Client: What surface does this antibody Fv cover on its target, a CsbD family protein from Betaproteobacteria?

The target sequence is: MNWDIVEGNWEQFKGKVKGQWRSLTEEHLVVIAGKRVELAGIIQETYGTTREEAEAQIRRFEDRNKDYRP

The starting heavy and light chains are: VH: QVQLKESGPGLVAPSQSLSITCTVSGFSLTIYNVNWVRQPPEKGLEWLGMISSGGSTYYNSALKSRLSITKDNSKSQVFLKMNSLQTDDTARYYCAMATYYNTIRYWGQGTLVTVSA VL: NIMMTQSPSSLAVSAGEKVTMSCKSSQSVQRSGSLLNFLAWYQQKPGQSPKLLIYWGLVRYSGVPDRFTGSGSGTDFTLTINSVQTEDLAVYYCHQSYSGSTFGGGTKLEIK

Backbone model:
């Protein structure tokens, strides 16, 4: 999964992120703006996880979406 | 339920040290940061410092030489020590839970510390 | 250290009026290359501990009424209360967490 492609297509892709992390609001999605590093920090902020667990959740999400094309 | 409770001495003589214990429940000290904030009577909030989930400490630069923050993750306790108290250190002292980006979400009720000769 | 300046120091309005208050930082609290501003707003009612209203400059905390909105970026931030209610009597503090942590001096809101 290529986060540069995700960033460039964020309005189309952000629904998948909200589907995976259902506590995220539209305001959170604005701040994430398709950037992996922001997603990791916002998962920690919102879900109260360690960085390691947030990264693990993102890796599983990346695997489920490895074939994403705009 | 997230709770934080400060326990301190109430009254301290000038030039003595202050020790306050923050006992927390409903969250893990290995995930969340804890901040210390004080408020003199009828005045604003002043950040003292914080201890991160990983144990790193950060202090208000104006007060750093007098402060020490430590914690015991297994006892769910965070400790503030402040040396060389003067009367203008009279304040309500809060401990507060903060998230990864240090957004403070939950505050204790605070404990009043009066420094009086 | 980043200094935080709030204005006005106090104001009084009638219920139902719109209120705007300012918070300015001596340095940017926005992370370079990001929309994330490390700025929060807290409400402290008389005799109570502070409560979180807004974080990252614009995100409303859970349970906070929509009449509270945050805006601004970088060094200039605004808290707006669209239609002030009597229960909004409080001191409002801004707070930066970009470099260390600093509170502003507060804005006291009174209801006429």
């Amino acid at each position: 999964m290529n986060w540069d492609i995700v960033e460039g297509n964020w309005e189309q892709f952000k629904g998948k992120v909200k589907g995976q992390w259902r506590s995220l609001t539209e305001e959170h999605l604005v701040v994430i703006a398709g950037k992996r590093v922001e997603l990791a920090g916002i998962i920690q902020e919102t879900y109260g996880t360690t960085r390691e667990e947030a990264e693990a959740q993102i890796r599983r999400f990346e695997d489920r979406n490895k074939d994403y094309r705009p | 339920q997230v709770q934080l409770k400060e326990s301190g001495p109430g009254l301290v003589a000038p030039s003595q040290s202050l020790s306050i214990t923050c006992t927390v429940s409903g969250f893990s000290l290995t995930i969340y940061n804890v901040n210390w904030v004080r408020q003199p009577p009828e005045k604003g909030l002043e950040w003292l410092g914080m201890i991160s989930s990983g144990g790193s400490t950060y202090y208000n630069s104006a007060l750093k030489s007098r402060l020490s923050i430590t914690k015991d993750n297994s006892k769910s306790q965070v400790f503030l020590k402040m040396n060389s108290l003067q009367t203008d250190d009279t304040a309500r002292y809060y401990c507060a839970m903060a998230t990864y980006y240090n957004t403070i979400r939950y505050w204790g009720q605070g404990t009043l510390v009066t420094v009086s000769a | 250290n980043i200094m935080m300046t709030q204005s006005p120091s106090s104001l009084a309005v009638s219920a139902g009026e719109k209120v705007t208050m300012s918070c300015k930082s001596s340095q940017s609290v926005q992370r370079s290359g990001s929309l994330l501003n490390f700025l929060a707003w807290y409400q402290q009612k008389p005799g109570q501990s502070p409560k979180l209203l807004i974080y990252w400059g614009l995100v409303r905390y859970s349970g906070v009424p929509d009449r509270f909105t945050g805006s601004g970026s970088g060094t200039d931030f605004t808290l707006t209360i669209n239609s002030v209610q009597t229960e909004d009597l409080a001191v409002y503090y801004c707070h930066q967490s970009y470099s260390g942590s600093t509170f502003g001096g507060g804005t006291k809101l009174e209801i006429k």

Consultant: It covers a largely helical, acidic surface. The light chain lies over target Glu27, His28, Val30, Val31 and Glu38, while heavy CDR-H3 gathers around target Gly41, Gln44 and Glu45. Numbering is sequential along each chain, with no antibody scheme. All structures and binding effects here are computed and would need confirming by experiment.

Client: For the first round, is heavy Tyr100Asp favourable or unfavourable for binding?

Consultant: Unfavourable, as predicted, so the starting design remains the current lead. This CDR-H3 tyrosine rests against target Gly41 and Gln44 and hydrogen-bonds to target Arg51 and, through its backbone, Glu45. The variant cannot be placed reliably, but a short acidic side chain plausibly gives up packing and repels target Glu45.

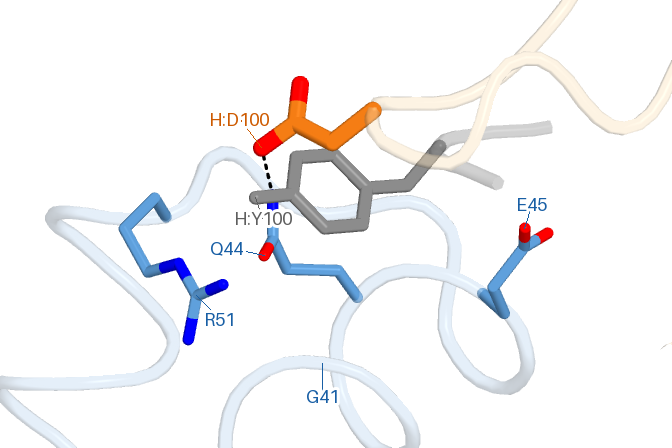
Heavy Tyr100Asp, with the old side chain gray, the new one orange, and target Gly41, Gln44, Glu45 and Arg51 blue. The close-ups each come from a single predicted structure, whose polar contacts are dashed; a bond that most other predictions lack is treated as absent in the text.

Client: What does light Arg60His do to the strength of the complex?

Consultant: It is predicted to strengthen it, and joins the current lead. In CDR-L2, arginine holds target Glu27 only through a backbone hydrogen bond. Histidine keeps that and adds one from its ring, which may outweigh the loss of contact between light Leu35 and target Val30, and between light Trp56 and target Val31.

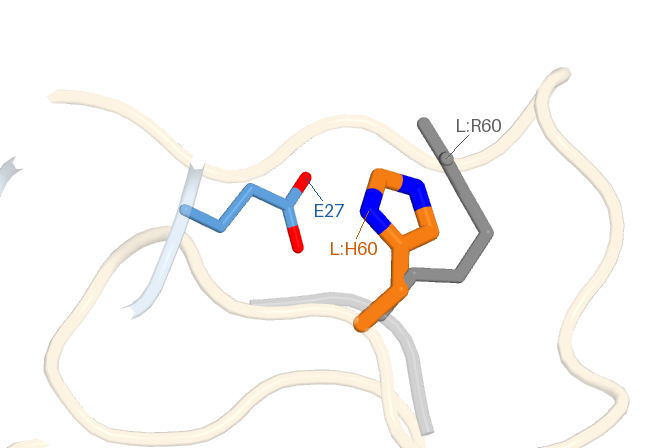
Light Arg60His beside target Glu27.

Client: Is light His60Pro bad news for binding?

Consultant: Yes, the prediction is bad news, and histidine stays. Proline touches target Glu27, but with no backbone NH or polar side chain it loses both hydrogen bonds. Light Trp56 regains target Val31, apparently without making up the difference.

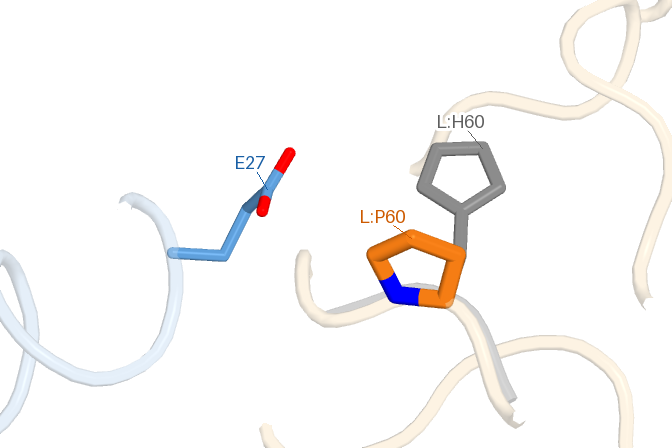
Light His60Pro beside target Glu27.

Client: Is heavy Tyr101Phe/light Val59Ile favourable or unfavourable?

Consultant: Unfavourable in the model, so neither is kept. In CDR-H3, phenylalanine still lies against target Gly41 and Glu45, but the backbone hydrogen bond to the latter disappears. In CDR-L2, isoleucine meets target Glu27 and His28 as valine does, while light Trp56 loses target His28. This round cannot divide the blame.

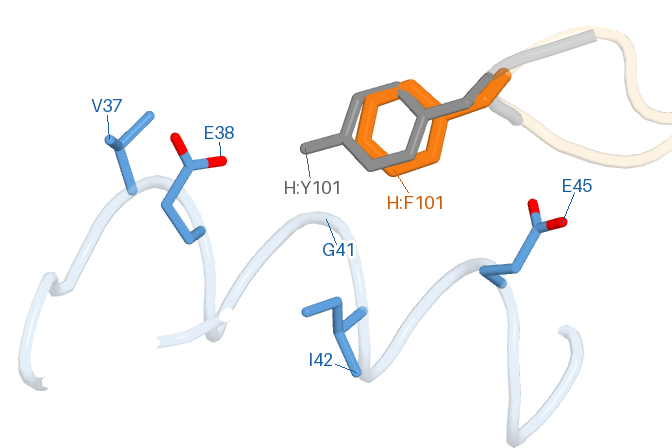
Heavy Tyr101Phe among target Glu38, Gly41, Ile42 and Glu45.

Client: What does heavy Tyr101His/light Tyr55Pro do to the complex?

Consultant: It is predicted to weaken it greatly, and both are dropped. In the current lead, heavy Tyr101 covers target Gly41 and Glu45, and light Tyr55, a framework residue, hydrogen-bonds to target His28. The variant has no dependable pose. Proline cannot supply that bond and may distort the framework, though either swap could contribute.

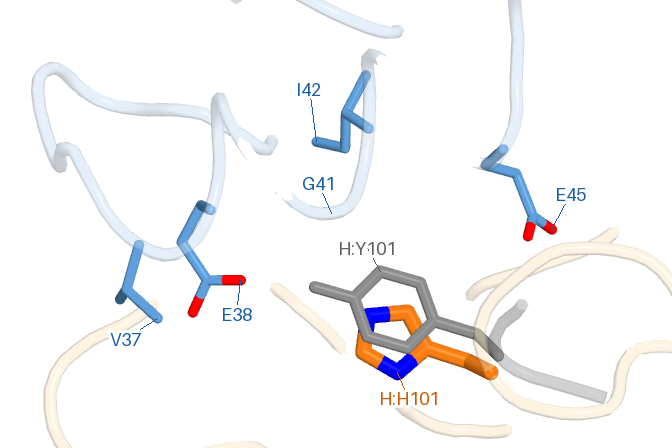
Heavy Tyr101His, laid onto the earlier design's pose, near target Glu38, Gly41 and Glu45.

Client: Is light Val59Ile/His60Pro bad news?

Consultant: Yes, predicted binding falls, and the current lead stands. Isoleucine keeps valine's contacts with target Glu27 and His28, while proline again forfeits the hydrogen bonds to target Glu27, probably part of the cost. Light Trp56 also trades target His28 for Val31.

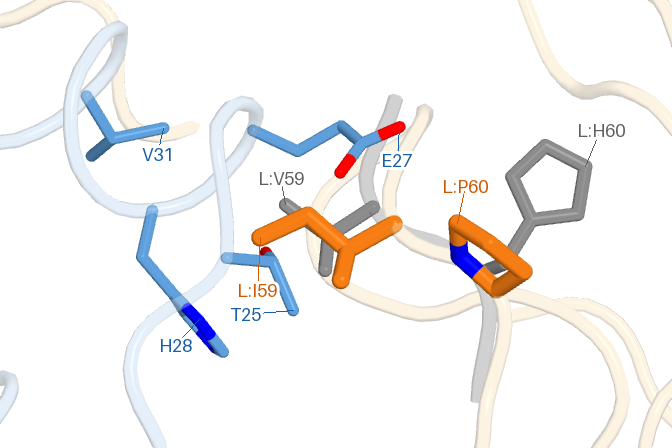
Light Val59Ile/His60Pro with target Thr25, Glu27, His28 and Val31.

Client: Would you call heavy Gly54Asp/Tyr100Gln favourable or unfavourable?

Consultant: Favourable by prediction, and both enter the current lead. Glutamine lies against target Gln44 as tyrosine does, and replaces a backbone hydrogen bond to target Glu45 with a bond to the backbone of target Gly41. A neutral amide may suit the helix backbone that glycine leaves exposed. Heavy position 54, in CDR-H2, has no lasting target contact before or after, but neither swap is tested alone, so the credit belongs to the pair.

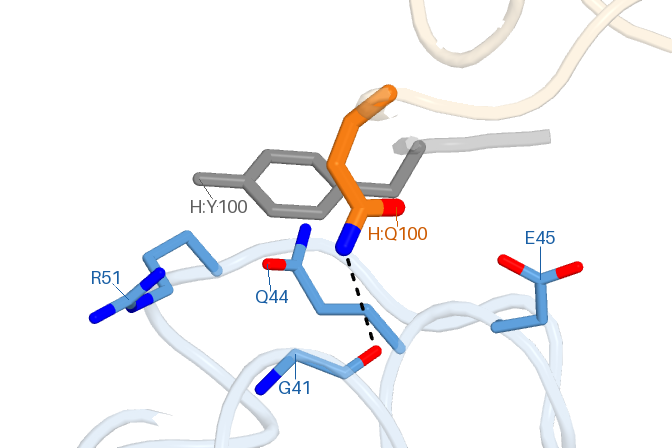
Heavy Tyr100Gln with target Gly41, Gln44, Glu45 and Arg51.

Client: How does heavy Gln100Leu/Arg105Val affect the strength of the complex?

Consultant: It weakens the modelled complex and is set aside. Leucine sits against target Gly41 and Gln44 but cannot make glutamine's hydrogen bond. Heavy Arg105, also in CDR-H3, bonds to the backbone of target Glu45, whereas the short valine makes no stable contact. Either lost bond could matter.

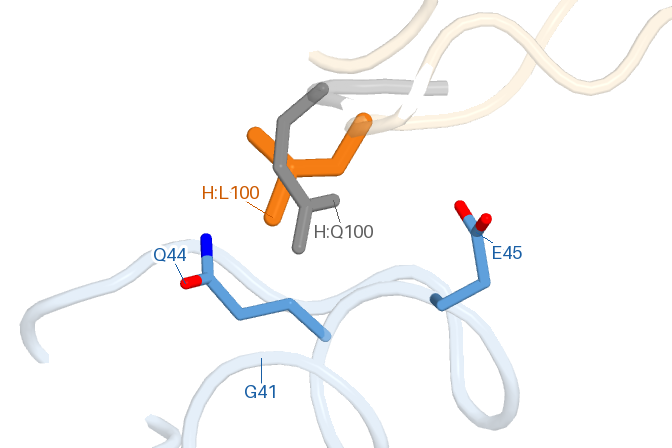
Heavy Gln100Leu with target Gly41, Gln44 and Glu45.

Client: Is light Val59Ile alone bad news for binding?

Consultant: Yes, it is expected to be, so valine stays. Isoleucine retains target Glu27 and His28 and also reaches target Val31. The contacts do not explain the decline, and show that touching more of the target need not help.

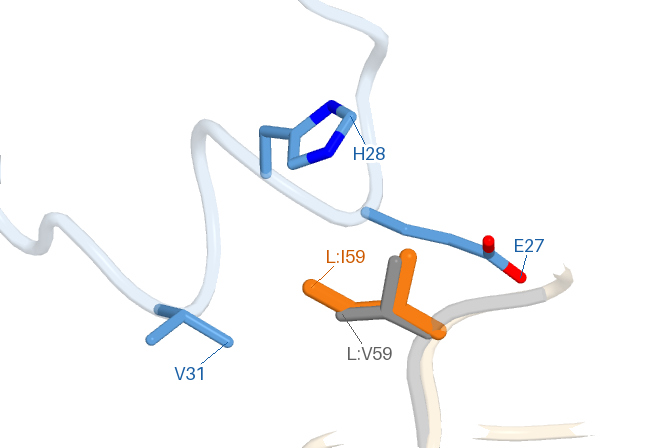
Light Val59Ile with target Glu27, His28 and Val31.

Client: On the current lead, is light His60Pro favourable or unfavourable?

Consultant: Unfavourable again in the prediction, and it is not kept. Histidine both rests against target Glu27 and hydrogen-bonds to it; proline preserves only the packing. Light Arg31 also loses its packing against target Glu38. The repeated result suggests that hydrogen-bond donors matter at light position 60.

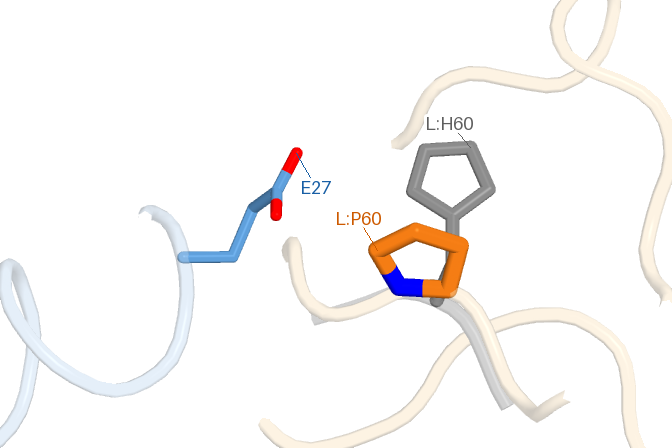
Light His60Pro next to target Glu27.

Client: What does light Tyr55Gln do to binding strength?

Consultant: It is computed to weaken it, so tyrosine remains. The hydrogen bond to target His28 goes, and glutamine only grazes target His28 and Glu45, although light Val59 picks up target Val31. Glutamine can form hydrogen bonds, but probably lacks the reach and rigidity that the ring gives tyrosine's hydroxyl.

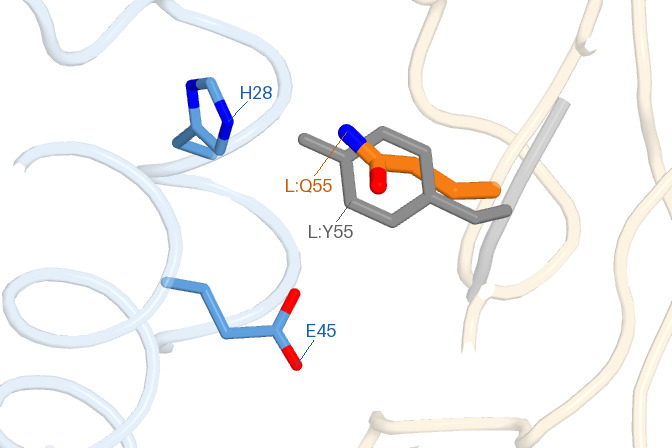
Light Tyr55Gln with target His28 and Glu45.

Client: Is the reversal, light His60Arg, bad news?

Consultant: Yes, modelled binding is weaker, and histidine stays. Arginine keeps the backbone bond and packing with target Glu27 and replaces the ring's hydrogen bond with a salt bridge, while heavy Gln100 gains a bond to target Gln44. Those contacts look attractive and leave the result unexplained. Perhaps ordering and desolvating a long charged side chain costs more than it returns.

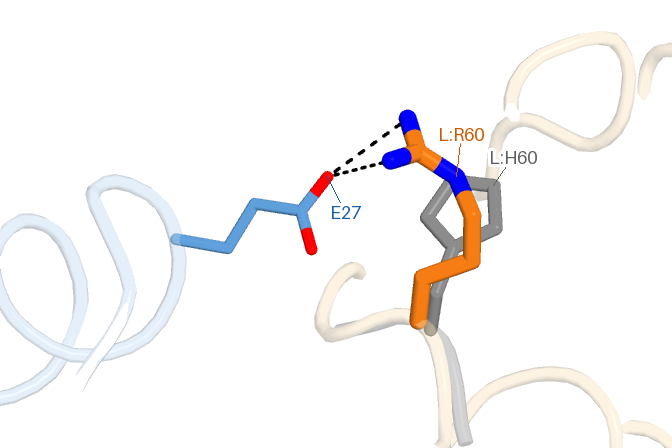
Light His60Arg beside target Glu27.

Client: Is heavy Ile31Phe favourable or unfavourable?

Consultant: Neither; it looks neutral in the model, and the current lead is unchanged. This CDR-H1 isoleucine only brushes target Gly48 and Thr49, while phenylalanine settles against target Thr50. The position seems peripheral enough that the exchange matters little.

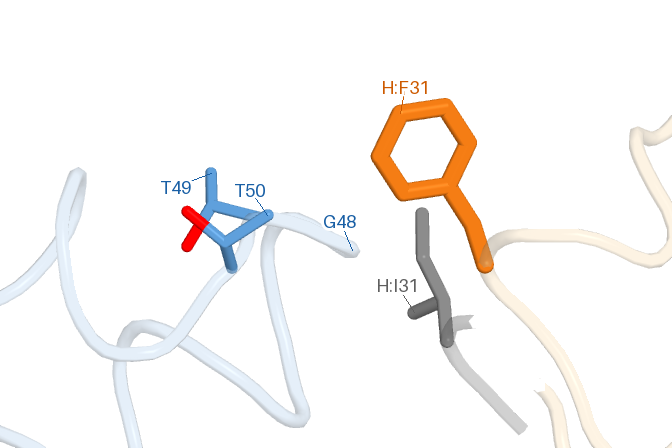
Heavy Ile31Phe with target Gly48, Thr49 and Thr50.

Client: What does heavy Tyr101His alone do to the complex?

Consultant: It is predicted to weaken it, so tyrosine is retained. Both rings lie on target Gly41, and histidine even adds a hydrogen bond to target Glu45, so the contacts offer no clear cause. Tyrosine's larger ring may cover the flat patch at the glycine better.

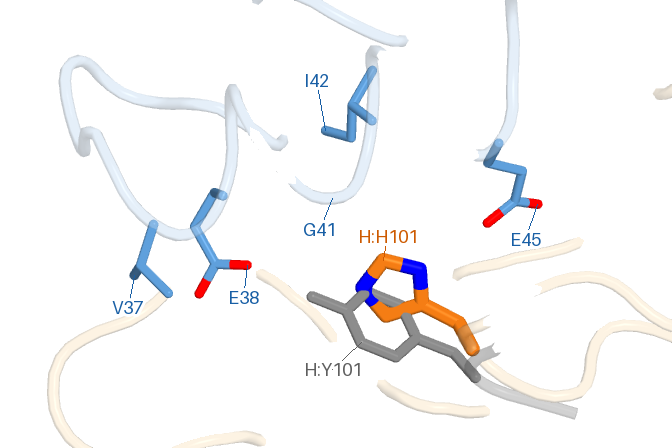
Heavy Tyr101His among target Val37, Glu38, Gly41, Ile42 and Glu45.

Client: Is heavy Gln100Ile bad news for binding?

Consultant: No, the prediction is neither good nor bad, and glutamine stays. Isoleucine gives up the bond to the backbone of target Gly41 but fits against target Gln44 and Glu45, while light Arg31 loses packing with target Glu38. The new packing may compensate, so glutamine's bond does not appear essential.

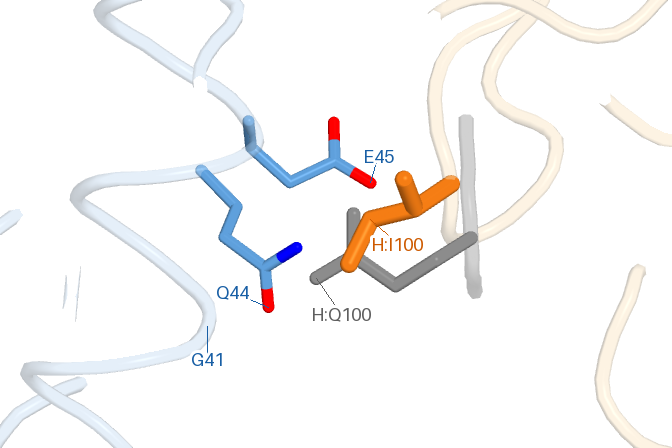
Heavy Gln100Ile with target Gly41, Gln44 and Glu45.

Client: Is light Ser34Met/Leu36Pro favourable or unfavourable?

Consultant: Strongly unfavourable, by prediction, and both are discarded. In CDR-L1, serine hydrogen-bonds to target Glu38 and leucine leans on target Val31. No trustworthy pose emerges for the variant. Methionine lacks the hydroxyl, and proline could bend the loop while removing hydrophobic cover, but their effects cannot be separated.

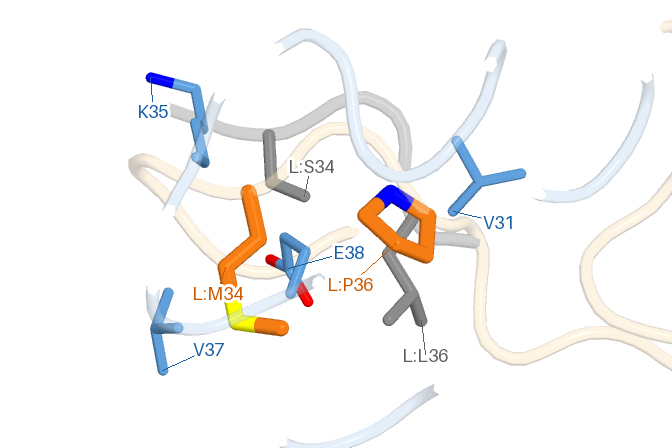
Light Ser34Met/Leu36Pro, laid onto the earlier design's pose, with target Val31, Lys35, Val37 and Glu38.

Client: What does heavy Thr103Phe do to the strength of the complex?

Consultant: It is predicted to strengthen it greatly, and joins the current lead. Before and after, this CDR-H3 position only skims target Glu45, so its own contacts do not explain the gain. Elsewhere, heavy Gln100 gains a hydrogen bond to target Gln44 and packing against target Glu45, and light Leu35 reaches target Val31. Packing is lost between light Arg31 and target Glu38, and between light Trp56 and target Ile42. The bulky ring may act indirectly, by resettling the binding loops.

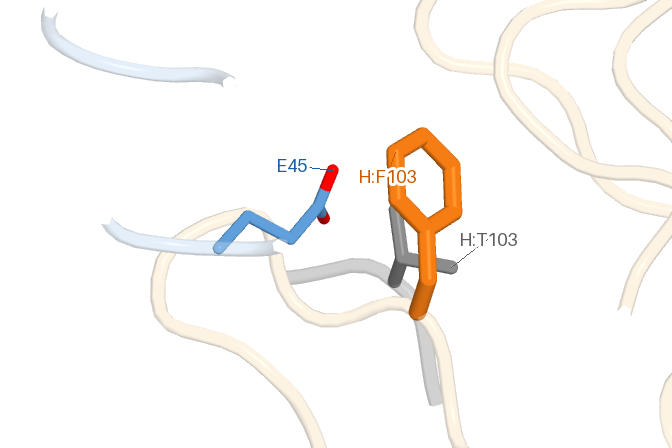
Heavy Thr103Phe near target Glu45.

Client: Which design comes out best overall?

Consultant: The one carrying heavy Gly54Asp/Tyr100Gln/Thr103Phe and light Arg60His. It is predicted to bind far better than the start, with a confidently modelled interface.

Its sequences are: VH: QVQLKESGPGLVAPSQSLSITCTVSGFSLTIYNVNWVRQPPEKGLEWLGMISSDGSTYYNSALKSRLSITKDNSKSQVFLKMNSLQTDDTARYYCAMATQYNFIRYWGQGTLVTVSA VL: NIMMTQSPSSLAVSAGEKVTMSCKSSQSVQRSGSLLNFLAWYQQKPGQSPKLLIYWGLVHYSGVPDRFTGSGSGTDFTLTINSVQTEDLAVYYCHQSYSGSTFGGGTKLEIK

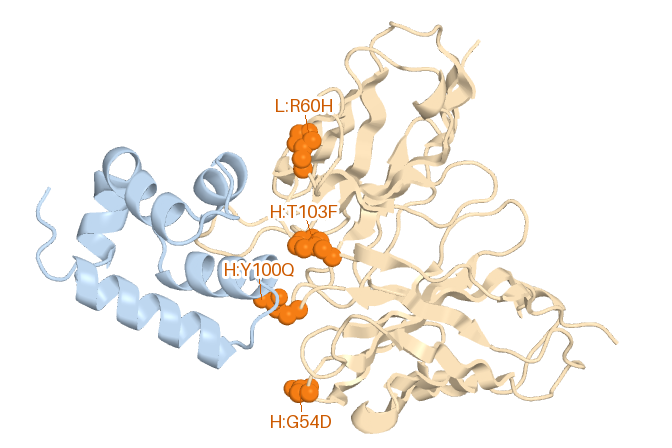
The whole final complex, with the target pale blue, the binder pale orange and side chains that differ from the start as orange spheres.

Client: So what does this target want from a binder?

Consultant: The predictions favour hydrogen-bond donors around its glutamates, supported by close packing. At target Glu27 and His28, they prefer light His60 to arginine or proline, light Val59 to isoleucine, and light Tyr55 to glutamine. Light Leu35, Leu36 and Leu58 give target Val31 hydrophobic cover, while light Arg31 and Ser34 offer target Glu38 a salt bridge and a hydrogen bond.

Target Glu45 takes hydrogen bonds from heavy Thr99, light Trp56 and, at its backbone, heavy Arg105, though no round isolates those. Around target Gly41 and Gln44, the predictions favour tyrosine at heavy 101 and an uncharged residue at heavy 100, where glutamine and isoleucine fare alike. They strongly favour phenylalanine over threonine at heavy 103, despite its scant contact.

They argue against aspartate at heavy 100 and histidine at heavy 101, and suggest caution with proline at light 36 and 55, each seen only in a paired swap. An added contact or salt bridge is not enough on its own to expect tighter binding.